# A nanobody against a bacterial STAS domain-containing protein

A glutamate in a loop near the end of the target chain stood out in this site, with the starting nanobody's CDR2 gathered around it. The target was a bacterial STAS domain-containing protein. All structures and binding effects described here were computed, and none was measured.

Target sequence: MTAALTWEKQGETLALNGELDRDTLLSFWNARQQQMSAVQTVDVSGLSHVDSAGLAMLVRLRGERPEAPFVLSGVSANLQMLMSLYGVEFEFSQNA

Starting nanobody: EVQLLESGGGEVQPGGSLRLSCAASGFTVSRSFMSWYRQAPGKQREWVSTITYIGRTNYAESVKGRFTISRDNAKNTLYLQMSSLRAEDTAVYYCAAHSLVSSPGSHKRYWGQGTLVTVKP

Structure prediction before any mutation:
């Protein structure tokens, strides 16, 4: 069973869970202005799947926050491979 | 103890250049977000530029193409190269650091005392 995208904000950490792809990303994208307020860490350890559209969303979210970009935590080996394929670098938290 | 000490401010003619420095101690600049802010008389402090852990740089629209943020990790020092200066750039410039990335749950910002830049009319 494939989970939809869900998210939870606790303090300055936003956790993304389920699938982040072309078919699931729009609900978060539409909510991003409120949900990204004061966020400093996006925890992606709960993502079971990310495609190139999902990665592009993360890149755009970072670009909307030039003063204090968020860091990622919990990056899977598969997501890091996808980032390498597309030449994307993110600031990573070391407290995965 | 974390300390930030700015230097390099002064008076300059329009179109001139200055390089600001921010010597850091008590933490490592390459493991922090480092930023420059400025505050003109009677105005709120405004963000100028940020350099991230991996060396990505971002600029406020008002300074893009004229200012360059950089760091020297061996000297533990942050820089702001300012060129094509205008009267509107007159302000006290502040160096700022975010809490170290290894301190989860702590997002305290550290500030220097500032260095004055005056662009004469």
């Amino acid at each position: 069973m494939t989970a939809a995208l869900t998210w939870e904000k606790q303090g300055e950490t936003l956790a993304l869970n389920g699938e982040l792809d072309r078919d699931t990303l729009l609900s978060f994208w539409n909510a991003r202005q409120q949900q990204m307020s004061a966020v400093q860490t996006v925890d992606v350890s709960g993502l079971s799947h990310v495609d190139s559209a999902g990665l592009a969303m993360l890149v755009r979210l970072r670009g909307e926050r030039p003063e204090a970009p968020f860091v990622l935590s919990g990056v899977s080996a598969n997501l890091q491979m996808l980032m390498s394929l597309y030449g994307v670098e993110f600031e990573f938290s070391q407290n995965a | 103890e974390v300390q930030l000490l700015e230097s390099g401010g002064g008076e300059v003619q329009p179109g001139g250049s200055l390089r600001l420095s921010c010597a850091a101690s008590g933490f490592t600049v390459s493991r922090s977000f480092m930023s420059w802010y400025r505050q003109a008389p009677g105005k709120q402090r405004e963000w100028v530029s940020t350099i991230t852990y991996i060396g990505r740089t971002n600029y406020a629209e008002s300074v893009k193409g004229r200012f360059t943020i950089s760091r020297d990790n061996a000297k533990n020092t942050l820089y702001l190269q300012m060129s094509s200066l205008r009267a509107e750039d007159t302000a006290v410039y502040y160096c700022a650091a975010h809490s170290l990335v290894s301190s989860p749950g702590s997002h305290k910002r550290y500030w220097g005392q500032g260095t004055l830049v005056t662009v004469k009319p």

Numbering is sequential along each chain and follows no antibody scheme. That glutamate, target Glu91, met binder Thr52, Tyr53, Ile54 and Arg56. Another target loop, Pro66 to Pro69, lay against the binder's CDR1, CDR2 and framework, while CDR3 reached target Gln40. Each variant was made from the working design, meaning the best one so far, and every substitution was in the binder.

## CDR2 between the target's Pro66 and Glu91

The N58Y variant was predicted to bind far less avidly than the starting design. Binder Asn58 had rested on target Pro66 and hydrogen-bonded to its backbone. With tyrosine, the nanobody could not be placed reliably, which suggested that a large ring could not stand in for the short amide.

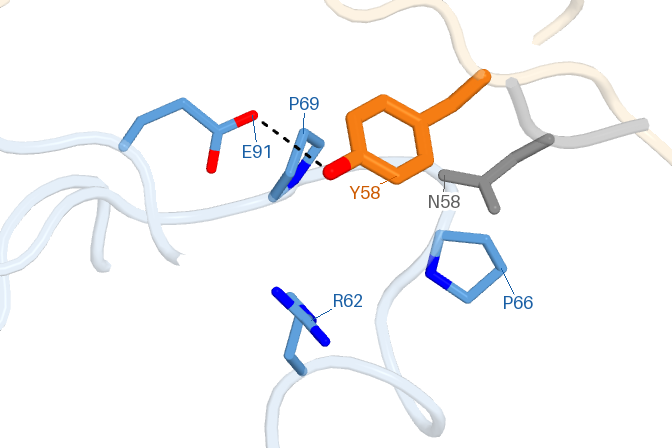
N58Y near target Arg62, Pro66 and Pro69, with the old side chain gray, the new one orange and target residues blue. In every panel, a dashed line is a polar contact in that particular model; the text follows the consensus of the predictions, so the two can differ.

When T52H and I54K were introduced together, the prediction was much looser binding. Binder Thr52 had hydrogen-bonded to target Glu91 and touched Pro69, while binder Ile54 leaned on the same glutamate. Lysine might seem suited to an acidic neighbour, but no dependable complex emerged, and the two effects could not be separated.

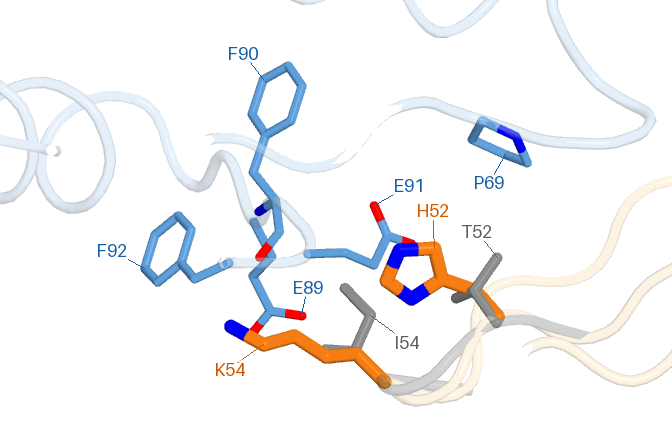
T52H and I54K laid onto the earlier design's pose, beside target Pro69 and Glu89 to Phe92.

I54L alone was computed to be unfavorable for binding. It kept a hydrophobic side chain where isoleucine had met target Glu91, moving only the branch point. The resulting geometry was uncertain, so the contacts did not explain the loss.

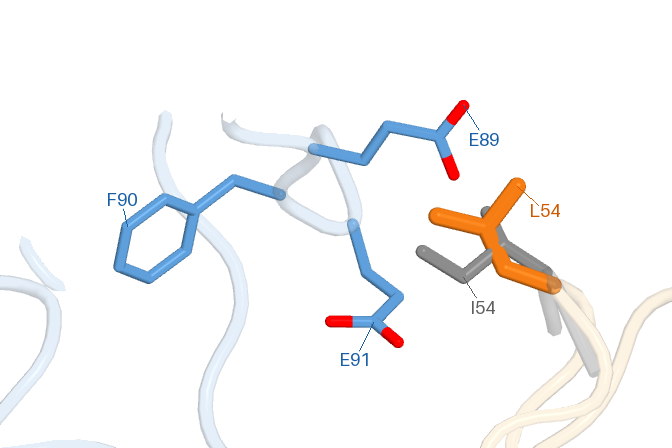
I54L beside target Glu89, Phe90 and Glu91.

When R31K and N58Y were applied, predicted binding went down sharply. Binder Arg31, in CDR1, had only grazed target Gln94, and the variant had no settled position on the target. The tyrosine, already damaging alone, was the likelier cause.

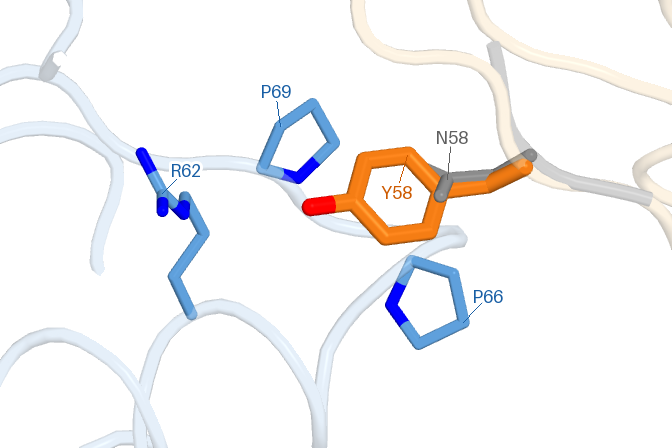
N58Y from the paired variant, with target Arg62, Pro66 and Pro69.

R56N with N58I greatly weakened modelled binding. Binder Arg56 had formed a salt bridge with target Glu91, despite lying against the like-charged target Arg62. The new contacts were unresolved, but asparagine lacks the charge for that bridge, and an isoleucine side chain cannot hydrogen-bond to the target's Pro66 backbone. Either loss could have mattered.

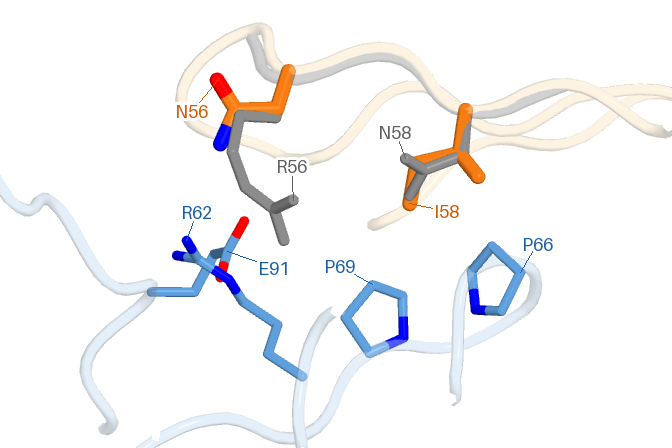
R56N and N58I superimposed on the earlier pose, among target Arg62, Pro66, Pro69 and Glu91.

The variant with T50N and T52R, still built from the starting design, was by far the weaker binder in prediction. The binder's threonines had made hydrogen bonds, Thr50 to the backbone of target Glu67 and Thr52 to target Glu91. Larger side chains may have crowded this close approach, though there was no trustworthy structure to confirm it.

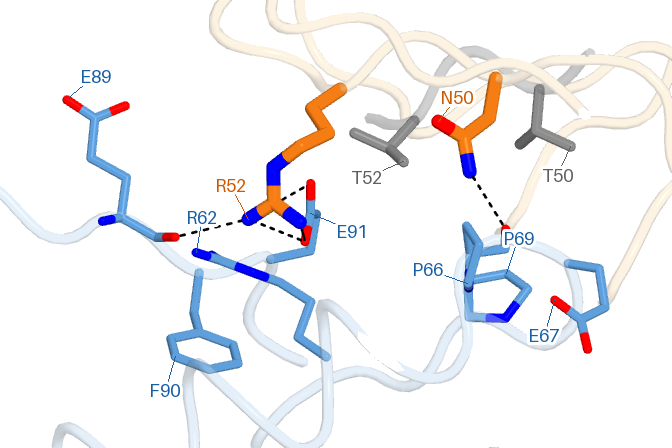
T50N and T52R with target Pro66, Glu67, Pro69 and Glu91.

## CDR3 at the target's Gln40, and the CDR2 face

The H107F variant was expected to bind much less avidly than the working design. Binder His107, in CDR3, had touched target Glu12 and Gln40 and hydrogen-bonded to the latter. Phenylalanine kept a ring without the polar nitrogens, and its placement was unclear. Either the missing bond or the bulkier ring could have been responsible.

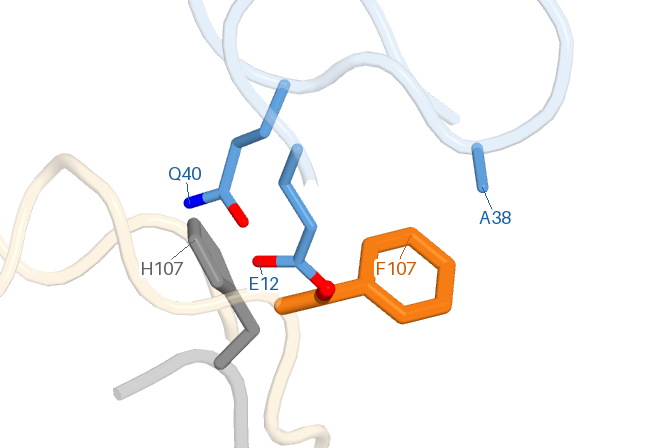
H107F near target Glu12, Ala38 and Gln40.

Introducing I54E and R56N gave far looser predicted binding, with no well-defined complex. The pair put a negative charge where binder Ile54 had touched target Glu91 and removed the arginine that bridged to it. Repulsion from this acidic loop was a plausible reason.

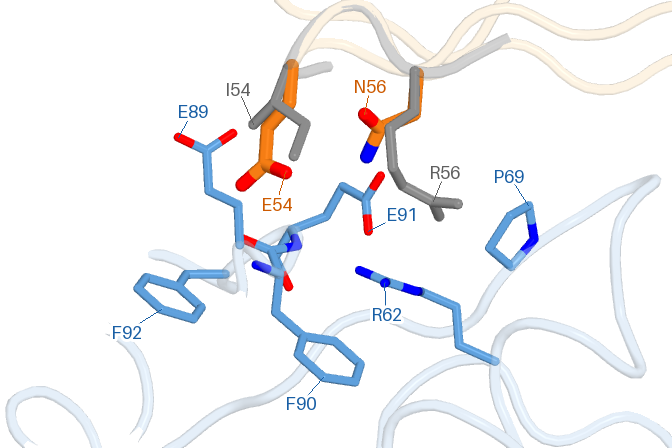
I54E and R56N laid onto the earlier pose, near target Arg62, Glu89 and Glu91.

The combination of R31K, I54L, H98R and H107I was predicted to be favorable for binding, and it became the working design. In CDR3, His98 had only brushed target Gln40 and Ala68, whereas Arg98 hydrogen-bonded to Gln40 and to the target backbone at Ala68 and Pro69. Binder Leu54 spread across target Glu89, Phe90 and Glu91. Binder Ile107 stayed against target Gln40 without a hydrogen bond, and Lys31 had no lasting partner.

Some packing was lost, between binder Thr50, Thr52 and Tyr53 and target Glu67, Pro69 and Val71, respectively. The arginine's reach was an attractive explanation for the net gain, but this variant isolated no substitution, and Leu54 had been a setback alone.

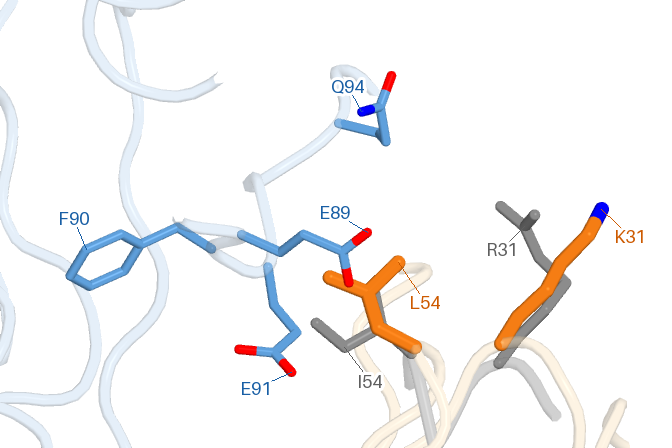
I54L and R31K with target Glu89, Phe90, Glu91 and Gln94.

When N58Y was applied to this new working design, computed binding fell steeply. Binder Asn58 had still been bonded to the backbone of target Pro66, and tyrosine again left the docking uncertain. The changes elsewhere had not made it acceptable.

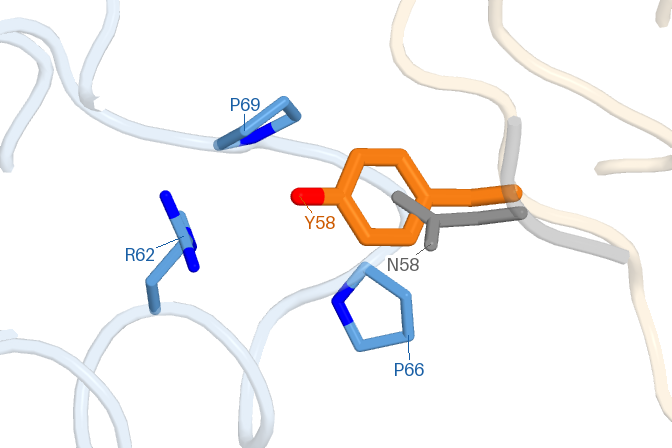
N58Y in the updated design, near target Arg62, Pro66 and Pro69.

Y53M in CDR2 strengthened predicted binding and was carried forward. Binder Tyr53 had lain against target Glu91 and hydrogen-bonded to the backbone of target Phe92. Met53 gave up that bond but kept the packing, and the binder backbone at both Met53 and Leu54 now hydrogen-bonded to Glu91. Binder Thr52 lost its packing on the glutamate. The flexible methionine may have let the loop's main chain settle around that acidic side chain.

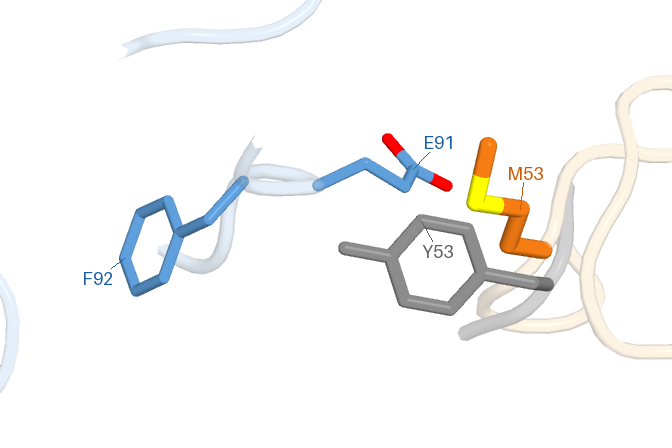
Y53M beside target Glu91 and Phe92.

## CDR2 and the flanks of CDR3

The variant carrying N58Y and R109K was built from the Met53 design and was modelled as much the weaker binder. Binder Tyr58 still touched target Pro66 but lacked the backbone hydrogen bond, and framework Tyr37 lost both its bond and its packing with target Glu67. Binder Arg109, initially paired with Glu67, had by now formed a salt bridge with target Glu12, which Lys109 did not keep. A new contact between binder Pro104 and target Asn95 did not compensate. The earlier variants pointed to the tyrosine as the main fault.

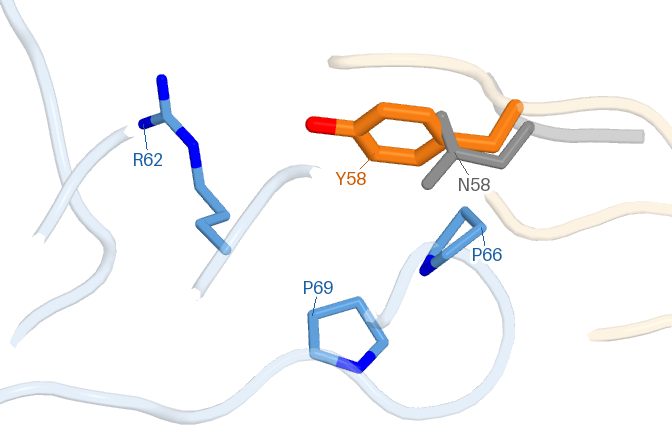
N58Y from the variant that also carried R109K, with target Arg62, Pro66 and Pro69.

The variant combining S35G, L54Y, N58H and R109F was predicted to bind far less avidly than the working design. Binder Ser35 had scarcely reached target Glu67, but the other replaced residues had engaged the target's Glu91 loop, Pro66 and Glu12. With so much changed and no reliable arrangement to inspect, the loss could not be assigned.

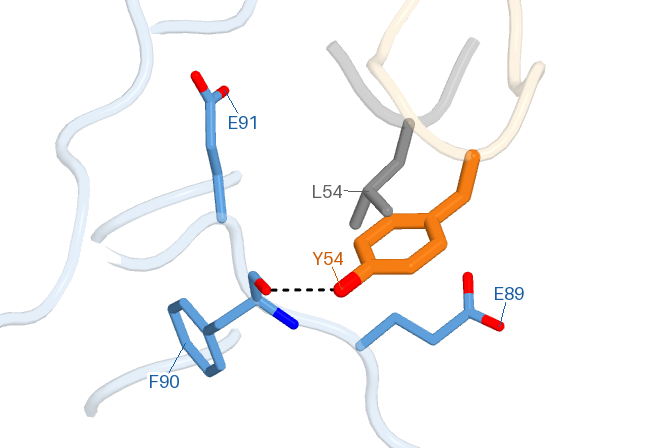
L54Y beside target Glu89, Phe90 and Glu91.

With M53E and R98L introduced, modelled binding was much looser. Glutamate brought a like charge to a position that had touched target Glu91. Leucine could not reproduce the hydrogen bonds from binder Arg98 to target Gln40 and the Pro69 backbone. Both were reasonable suspects, although the complex was too uncertain to show either effect.

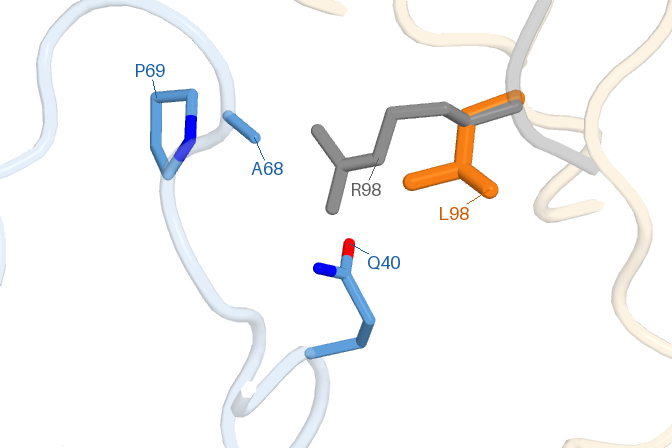
R98L overlaid on the earlier pose, with target Gln40, Ala68 and Pro69.

## CDR3, CDR1 and the target's tail

P104K with R109S, both in CDR3, was computed to favor binding, and both entered the working design. Binder Pro104 had made only glancing contact with target Thr13 and Gln94, and Lys104 merely skimmed target Thr41, Ser73 and Ser93. Binder Ser109 gave up the salt bridge to target Glu12.

The gains appeared elsewhere: binder Lys31 met target Ala96, binder Phe33 met target Phe70, and binder Met53 met target Val71. This suggested a change in how the nanobody sat, for which neither substitution could take sole credit.

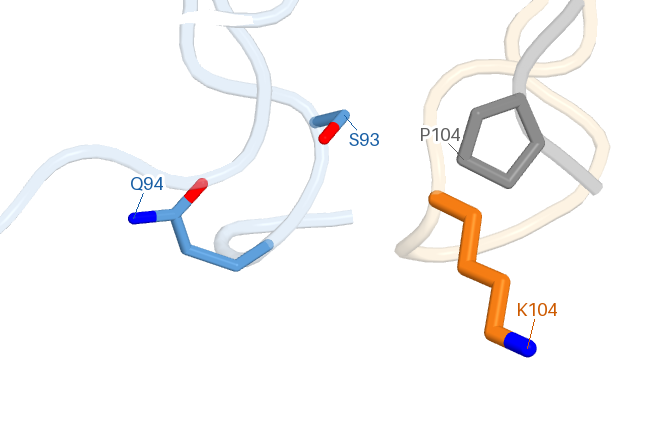
P104K near target Ser93 and Gln94.

When K31D was applied in CDR1, expected binding went down. Binder Asp31 lost the lysine's contact with target Ala96, and binder Leu100 came away from that alanine too. Aspartate may have been too short, or unsuitably charged, for the end of the target chain.

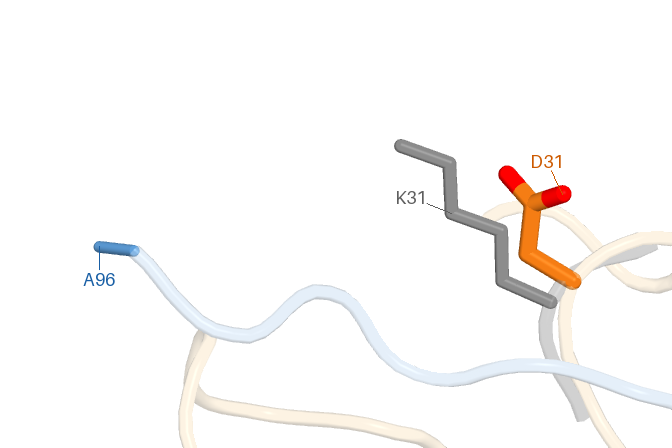
K31D beside target Ala96.

R98H, which restored the original CDR3 residue, greatly weakened predicted binding. Binder Arg98 had rested on target Ala68 while hydrogen-bonding to target Gln40 and the Pro69 backbone, and histidine yielded no convincing complex. This single substitution isolated the arginine's value in the working design, which probably came from its length and its hydrogen-bond donors.

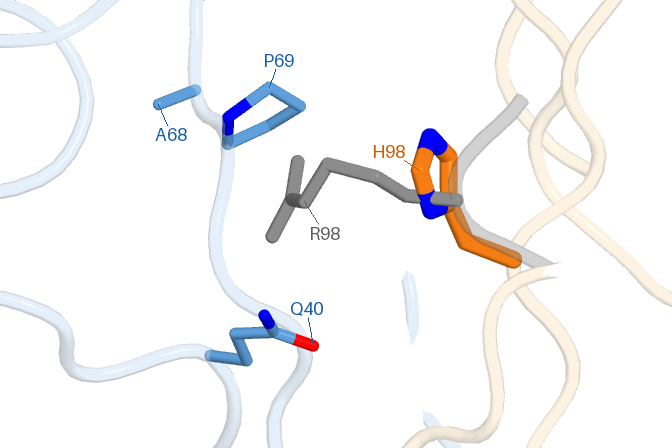
R98H with target Gln40, Ala68 and Pro69.

## The whole interface

The best design carried R31K, Y53M, I54L, H98R, P104K, H107I and R109S. It was predicted to bind far better than the starting nanobody, and its interface was modelled with confidence.

Final nanobody: EVQLLESGGGEVQPGGSLRLSCAASGFTVSKSFMSWYRQAPGKQREWVSTITMLGRTNYAESVKGRFTISRDNAKNTLYLQMSSLRAEDTAVYYCAARSLVSSKGSIKSYWGQGTLVTVKP

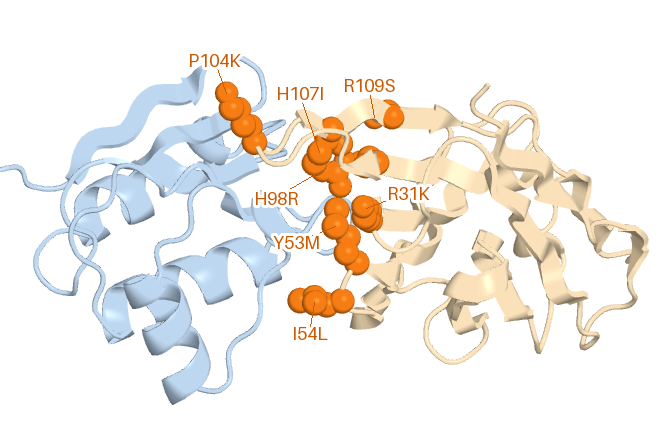
The final complex, with the target pale blue, the binder pale orange and side chains that differ from the start as orange spheres.

At target Glu91, the predictions favored a binder CDR2 that combined a hydrogen bond from Thr52, a salt bridge from Arg56 and backbone hydrogen bonds from Met53 and Leu54. Methionine was preferred to tyrosine at position 53, whereas leucine at 54 succeeded only alongside other changes.

Along target Pro66 to Pro69, they favored binder side chains able to bond to exposed backbone: short, polar Thr50 and Asn58, and long Arg98, which also reached target Gln40. The binder's aromatic Phe33, Tyr37 and Trp47 lined this loop but were never varied. Nonpolar binder Leu100 and Ile107 covered target Val71, and the CDR3 backbone bonded to target Thr41 and Ser93.

The predictions argued most directly against tyrosine at binder position 58, histidine in place of Arg98, phenylalanine at 107 and aspartate at 31. On the evidence of combined substitutions only, they also disfavored enlarging binder Thr50 or Thr52, removing Arg56, and placing acidic side chains at 53 or 54, next to the target's Glu91.